The target was ZapA from an Oscillospiraceae bacterium, a cell division protein whose family associates with FtsZ. Its site combined an exposed β-strand, a largely hydrophobic helical surface and a stretch of the long helix that follows.

Target sequence: MNRNRVVLHICDMDFPVATDNPIDEVKALGAEIDEKMREILKSNSRISVTQAAILTALEYGEQSSKSGGNVDALRAQLSEYLHDSEESKLNLELVKRENASLKREIANLKSQLKGIL

The starting design was a 64-residue minibinder with two helices and a short strand at the interface: MKNEEKIKKMMEIAEAIQELLSKIAGSPSSKIEIISPESPEEEIFYQLIAAILNFPFELKKKKK

Predicted structure:
């Protein structure tokens, strides 16, 4: 018996796959992956489909391993990658610098107020 | 970061995830193959989907 061919629909994309596994089980898993990815994309409007797929894969790994040290390390790497996005990193750094500047201004104003009183 | 560096880092993360899932399942065997990856970014995404698709079936084999 030759391998089964099925087209999965995940996040409005078509994935033509070849598999020895039962078509019904593969389709059910594809629908589960689609549901998980759509939830992640709704919660994180600035990430790509590929990044959502990474998070989905980590969820499956975490569910299968109660001591998920390797999963946590990969999540940290993914978080660093998302922060390394050039535009997002620049915006975040600008906000951090402004926050630090404002905190210094507040401290100076408080000092000036104590001096007046 | 350049696009090439972003793609390389994403490939490294995707490979680490495939390795992690294979270790948990106890088998690196892939029985589900995606037929049409044409670009590096699509290839990364397709590899991740294939790894996720294969993972539960490999777990079922371990449970007998």

All structures and outcomes were computed, so every effect on binding should be read as a prediction. Each step changed the best design so far, called the parent, and was compared with it.

Step 1, Leu20Ala + Ile24Pro, changed the binder's first helix, where Leu20 had touched target Asn70, Val71 and Leu74, and Ile24 had touched target Gly61, Ser64 and Ser65. The variant scored below the parent and could not be placed reliably on the target. Alanine offers less surface and proline disrupts helices, so either may have contributed.

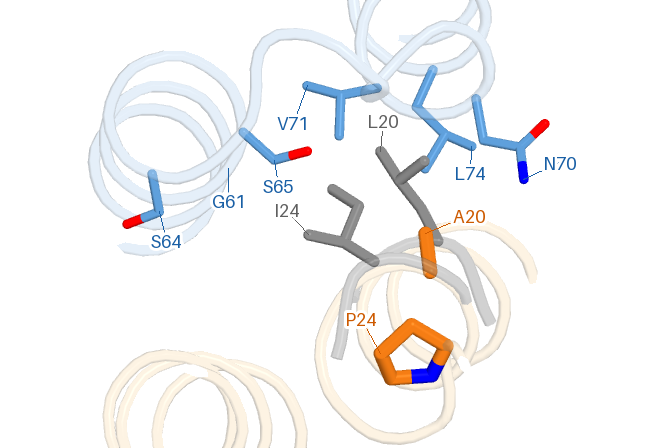
Leu20Ala + Ile24Pro near target Gly61, Ser64, Val71 and Leu74, with old side chains gray, new ones orange and target residues blue. Dashes in these pictures mark polar contacts in a single prediction; the text follows the consensus of the predictions, so the two can differ.

Step 2 was Ile17Lys + Glu33Ile. Ile17, in the first helix, had rested on target Ile54 and Leu58, while Glu33, just past the strand, had a salt bridge to target Arg3 and a backbone hydrogen bond to Ala18. The pair scored below the parent, with an uncertain binding mode. Putting a charge against hydrophobic residues and removing a salt bridge partner were both plausible costs.

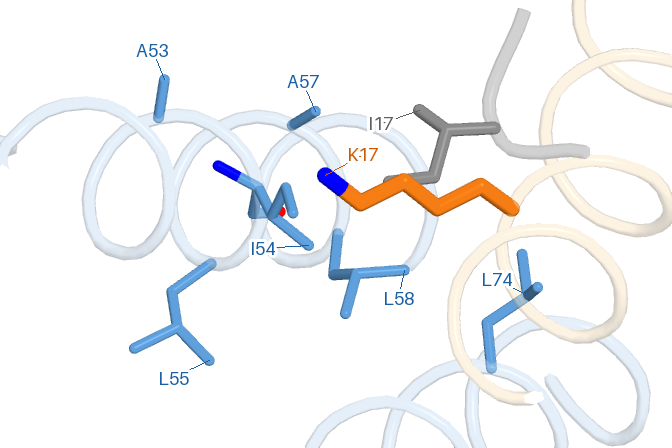
Ile17Lys overlaid on the parent's pose, near target Ile54, Leu58 and Leu74.

In step 3, Ser29Thr + Phe45Leu, the loop residue Ser29 had no lasting target contact, whereas Phe45 in the second helix had reached target Met13, Phe15, Met37, Val49, Thr50 and Ala53. This design scored above the parent and replaced it. Thr29 also stayed clear of the target, and Leu45 kept only Met13, Phe15 and Val49. The contacts did not explain the gain, though the aromatic ring appeared dispensable.

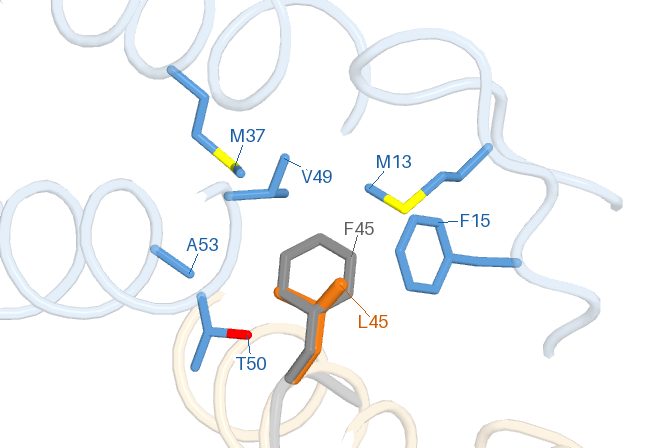
Phe45Leu among target Met13, Phe15, Met37, Val49, Thr50 and Ala53.

Step 4 combined Ile35Gln + Leu48Met + Phe55Tyr. The loop residue Ile35 had packed against target Pro16 and bonded to its backbone. In the second helix, Leu48 had touched target Ala53 and Ile54, and Phe55 had touched Tyr60, Gly61 and Ser64. Scoring above the parent, the variant was carried forward. Gln35 only grazed Pro16, Met48 extended to target Ala57, and Tyr55 formed hydrogen bonds with Ser64 and the backbone of Tyr60. Longer reach and a new hydroxyl may have helped, but the binder also shifted on the target, and no change could be credited alone.

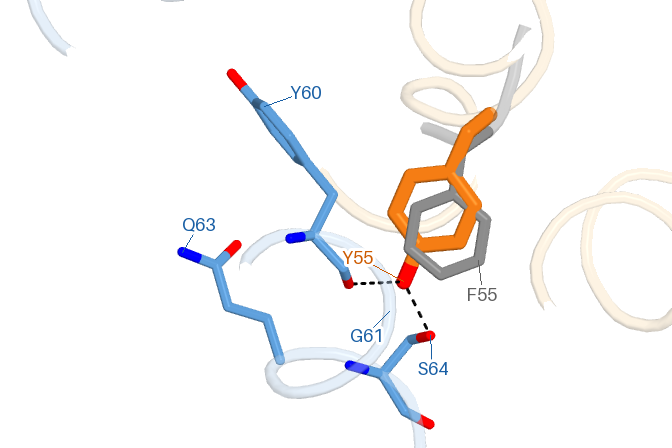
Phe55Tyr beside target Tyr60, Gly61, Gln63 and Ser64.

Step 5 introduced Lys6Glu + Leu20Pro + Glu33Arg. Lys6, early in the first helix, had packed and hydrogen-bonded with target Tyr81, and Leu20 had brushed target Gly61, Val71 and Leu74. Glu33 by then had a salt bridge to target Arg5, a backbone bond to Pro16 and contact with Ala18. The result scored far below the parent. None of the new residues held a stable contact, and binder Met10 left Tyr81. Likely causes included a proline within the helix and charge reversals near target Asp84 and Arg5.

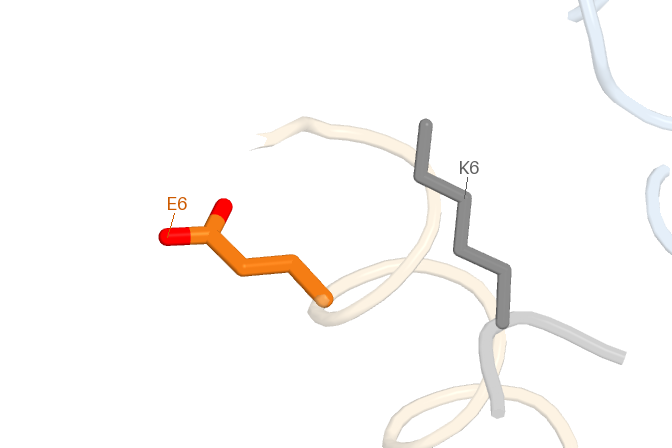
Lys6Glu with the parent overlaid on the new pose, and no target residue close enough to draw.

Step 6 made a single change, Tyr46Phe, at a second-helix residue that had lain against target Phe15. It scored far below the parent, and no dependable pose emerged. Only a hydroxyl had been removed, and the contact with Phe15 did not explain its importance; a role in the binder's own fold was one possibility.

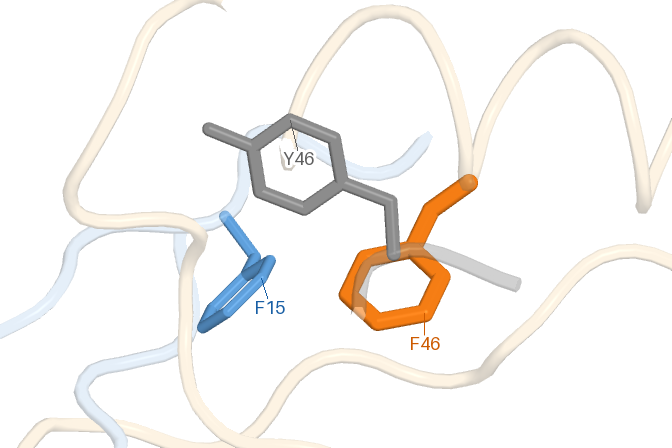
Tyr46Phe overlaid on the parent's pose, next to target Phe15.

Step 7, Pro56Leu, replaced a second-helix proline that had touched target Leu29. The change scored above the parent and was kept. Leu56 retained Leu29 and added target Ile33 and Tyr60, while binder Ile17 regained target Ile54. Leucine probably filled this hydrophobic patch better, and it restored a backbone amide that could support the helix.

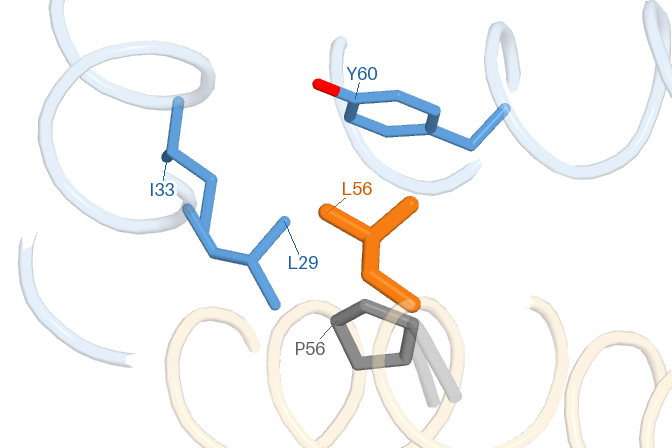
Pro56Leu among target Leu29, Ile33 and Tyr60.

Step 8 was Ile32Phe + Leu56Phe. Ile32, on the strand, had touched target Val17, and Leu56 had touched target Leu29, Ile33 and Tyr60. The variant scored about level with the parent, which stayed in place. Phe32 spread onto target Thr19, Asn21 and Val26, while Phe56 lost Ile33. The effects may have canceled, or both positions may simply have tolerated a ring.

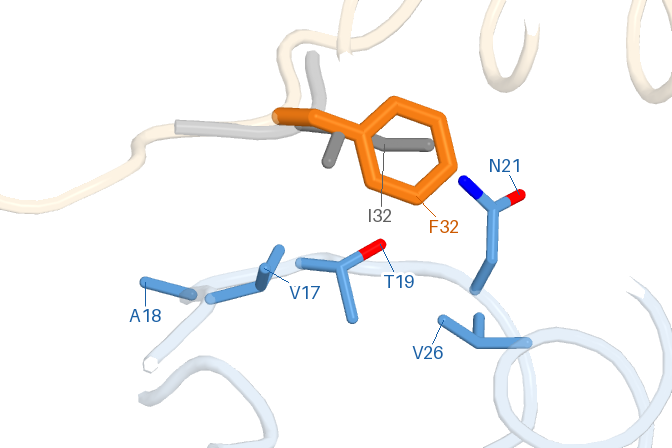
Ile32Phe near target Val17, Thr19, Asn21 and Val26.

In step 9, Met48Arg + Phe57Tyr, Met48 had sat on target Ala53 and Ile54, and Phe57, late in the second helix, on target Asn21, Glu25, Val26 and Leu29. This pair scored far below the parent and gave no trustworthy placement. Burying arginine on a nonpolar surface seemed the likelier cause, although the added hydroxyl was not tested separately.

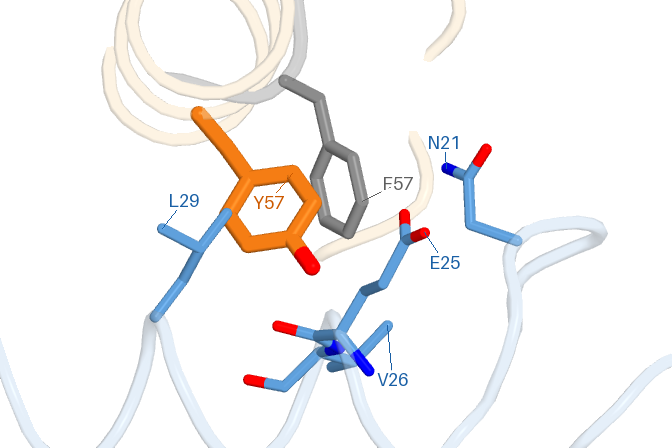
Phe57Tyr overlaid on the parent's pose, near target Asn21, Glu25, Val26 and Leu29.

Step 10 paired Leu45Arg + Phe57Leu. Leu45 had contacted target Met13, Phe15, Val49 and Thr50, and Phe57 still lay on target Asn21, Glu25, Val26 and Leu29. The design scored above the parent and succeeded it. Arg45 gave up Phe15 but kept the others and hydrogen-bonded to Thr50, while Leu57 lost only Val26. Position 45 may have been open enough for arginine's stem to pack while its tip stayed in polar surroundings, though the gain belonged to the pair.

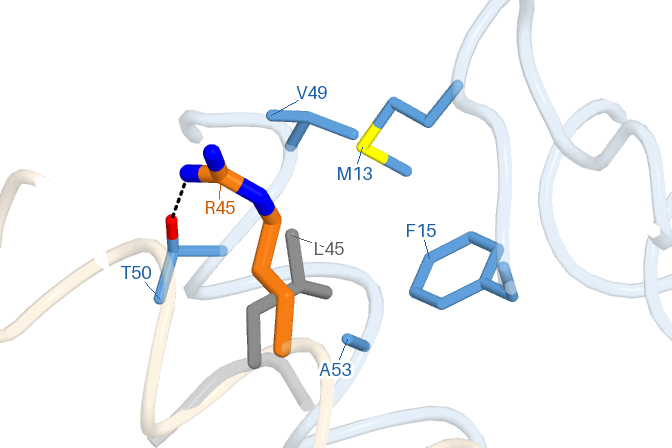
Leu45Arg near target Met13, Phe15, Val49 and Thr50.

Step 11, Ile17Phe + Leu20Arg, altered first-helix residues that had covered target Ile54, Ala57 and Leu58 (Ile17) and target Gly61 and Val71 (Leu20). It scored far below the parent. Phe17 traded Ile54 for Gly61, and Arg20 kept Val71 and bonded to target Ser65, while binder Leu21 lost target Tyr60. The bulkier side chains may have unseated the helix, a cost the new hydrogen bond did not offset.

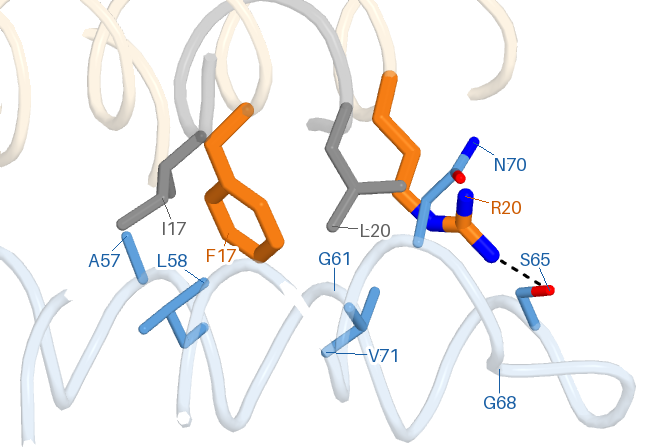
Ile17Phe + Leu20Arg near target Ala57, Leu58, Gly61, Ser65 and Val71.

Step 12 applied Ile44Ala + Ile49Val to the second helix, where Ile44 had touched target Thr50 and Ile54, and Ile49 had touched target Ile10 and Phe15. The variant scored far below the parent, leaving the pose unresolved. Both changes shortened hydrophobic side chains and probably left gaps in the interface.

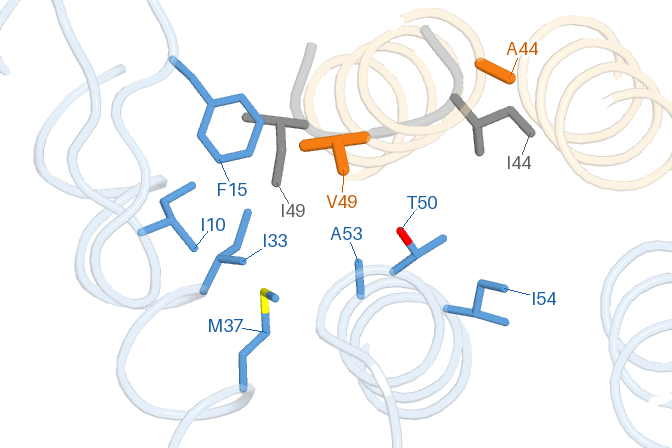
Ile44Ala + Ile49Val near target Ile10, Phe15, Thr50 and Ile54.

Step 13 was Ala16Val + Met48Tyr + Ile49Ala. Ala16, in the first helix, had touched target Leu74; Met48 had touched Ala53, Ile54 and Ala57; and Ile49 had touched Ile10 and Phe15. Together the changes scored far below the parent, with no reliable model of the complex. Tyrosine may have crowded position 48 while alanine underfilled 49, and valine is less suited to helices than alanine.

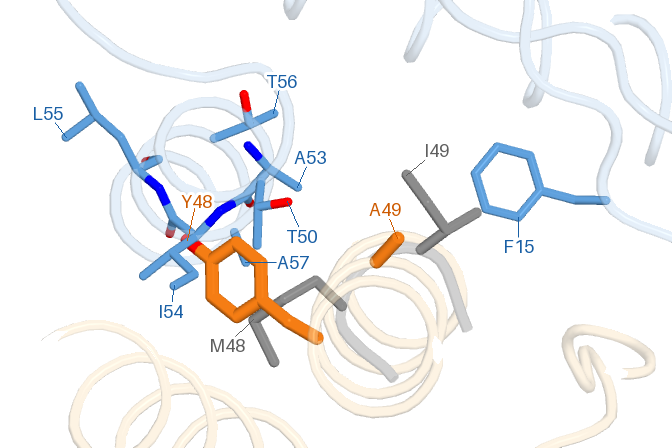
Met48Tyr + Ile49Ala overlaid on the parent's pose, near target Phe15, Ala53, Ile54 and Ala57.

In step 14, Ile17Thr + Ser30Ile + Ile32Val, Ile17 had rested on target Ile54, Ala57 and Leu58. On the strand, Ser30 had hydrogen-bonded to target Thr19 and Asn21, and Ile32 had packed against Phe15 and Pro16. The combination scored below the parent. Thr17 lost Ile54, Ile30 exchanged the hydrogen bonds for packing on target Val17, Thr19 and Val26, and Val32 made only faint contact. Binder Met10 also left target Ile54 and Tyr81, suggesting that the cost was spread over helix and strand.

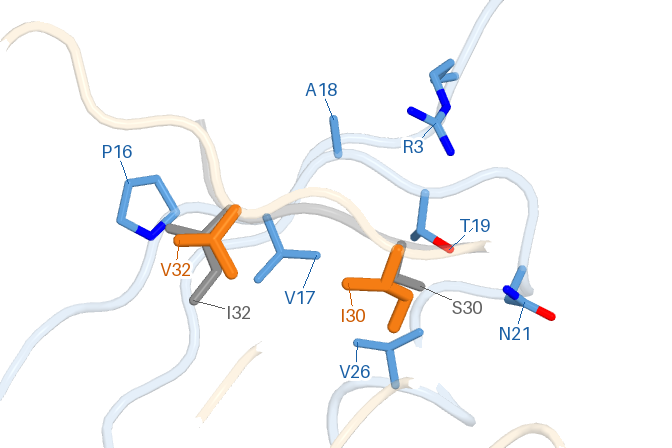
Ser30Ile + Ile32Val near target Pro16, Val17, Thr19, Asn21 and Val26.

Step 15 tested Lys31Leu + Leu57Met. The strand residue Lys31 had paired through its backbone with target Ala18, and Leu57 had touched target Asn21, Glu25 and Leu29. This design scored far below the parent. The Leu31 contact was instead a backbone hydrogen bond with target Arg3, Met57 lost Glu25, and binder Thr29 lost its bonds to target Asp20 and Asn21. Disturbed strand pairing was a plausible reason, though either change could have caused it.

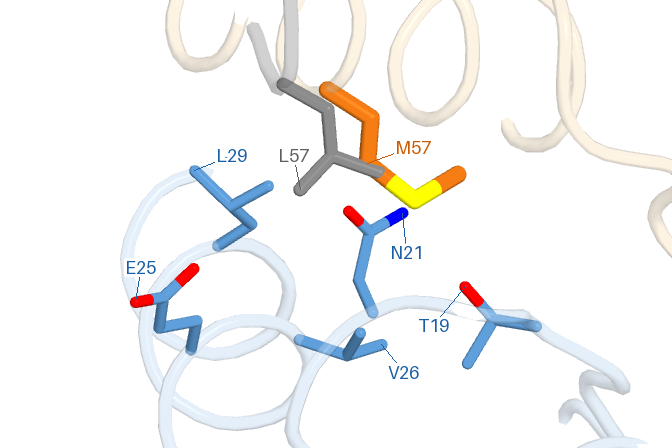
Leu57Met near target Asn21, Glu25, Val26 and Leu29.

Step 16, Lys6Leu, replaced a residue whose contact had been a backbone hydrogen bond with target Tyr81. It scored above the parent and was adopted. Leu6 packed against target Tyr81, Asp84 and Ser85, and binder Lys9 gained a salt bridge to Asp84. Leucine probably gave this end of the helix a better seat beside the tyrosine ring.

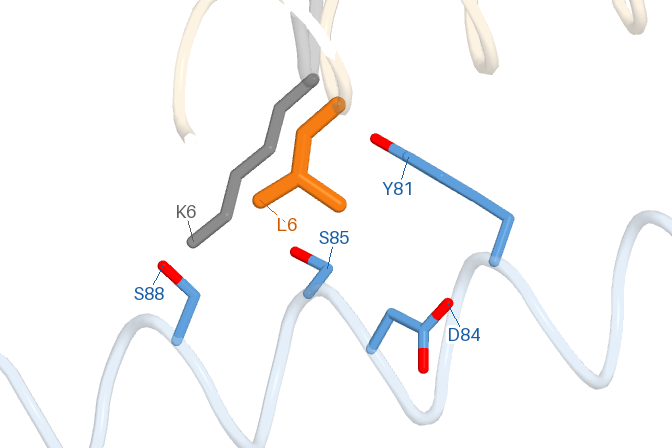
Lys6Leu beside target Tyr81, Asp84, Ser85 and Ser88.

Step 17, Met10Leu, changed a first-helix residue that had touched target Ile54 and Tyr81. The variant scored below the parent. Leu10 kept both contacts, but binder Met48 lost target Ala57 and binder Lys60 lost target Leu29. Branched leucine may have fitted less easily than flexible methionine, subtly moving the binder.

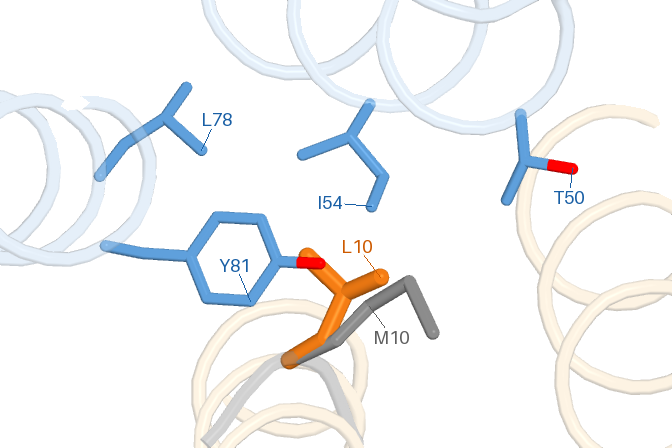
Met10Leu near target Thr50, Ile54, Leu78 and Tyr81.

Step 18, Ala14Gly, concerned a first-helix residue with no persistent target contact. This change scored below the parent. Gly14 made no contact either, while binder Leu21 lost target Ala57 and binder Thr29 lost its backbone bonds to target Arg3 and Asp20. Glycine probably loosened the helix, an indirect effect on the interface.

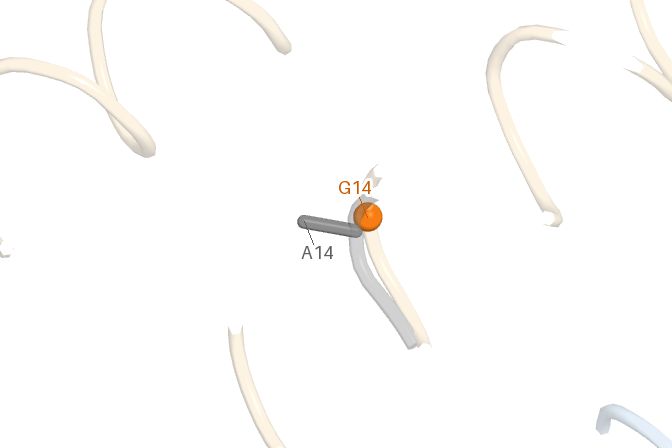
Ala14Gly, with no target residue close enough to draw.

The best design came from step 16. It scored far above the start, had a confidently predicted interface, and carried Lys6Leu + Ser29Thr + Ile35Gln + Phe45Arg + Leu48Met + Phe55Tyr + Pro56Leu + Phe57Leu.

Final sequence: MKNEELIKKMMEIAEAIQELLSKIAGSPTSKIEIQSPESPEEEIRYQMIAAILNYLLELKKKKK

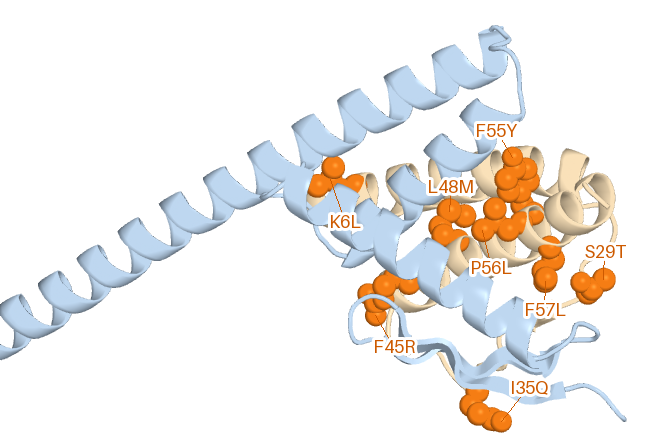
The final complex, with the target pale blue, the binder pale orange and side chains that differ from the start as orange spheres.

Overall, the predictions favored well-fitted hydrophobic side chains along both binder helices. In the second helix, Ile44, Met48, Ile49 and Ile52 covered the target surface around Phe15, Ala53, Ile54 and Ala57, with Leu56 and Leu57 against target Leu29. In the first, Leu6, Met10 and Ile13 lay along target Tyr81, Ile17 met Ile54 and Leu58, and Leu20 met Val71. Single changes supported leucine at 6 and 56, methionine at 10, alanine at 14 and tyrosine at 46.

Polar groups were favored where they had partners: binder Arg45 with target Thr50, Tyr55 with the backbone of target Tyr60, Lys9 with target Glu80 and Asp84, and Glu33 with target Arg5. The binder segment from 29 to 33 paired with the target backbone at Pro16, Ala18 and Asp20, aided by hydrogen bonds from Ser30.

The predictions disfavored charge or aromatic bulk at 17 and 48, arginine at 20, smaller side chains at 44 and 49, proline or glycine in the first helix, and changes that upset the strand pairing or removed the acid at 33. Most of these warnings came from combined changes and were less certain for any one position.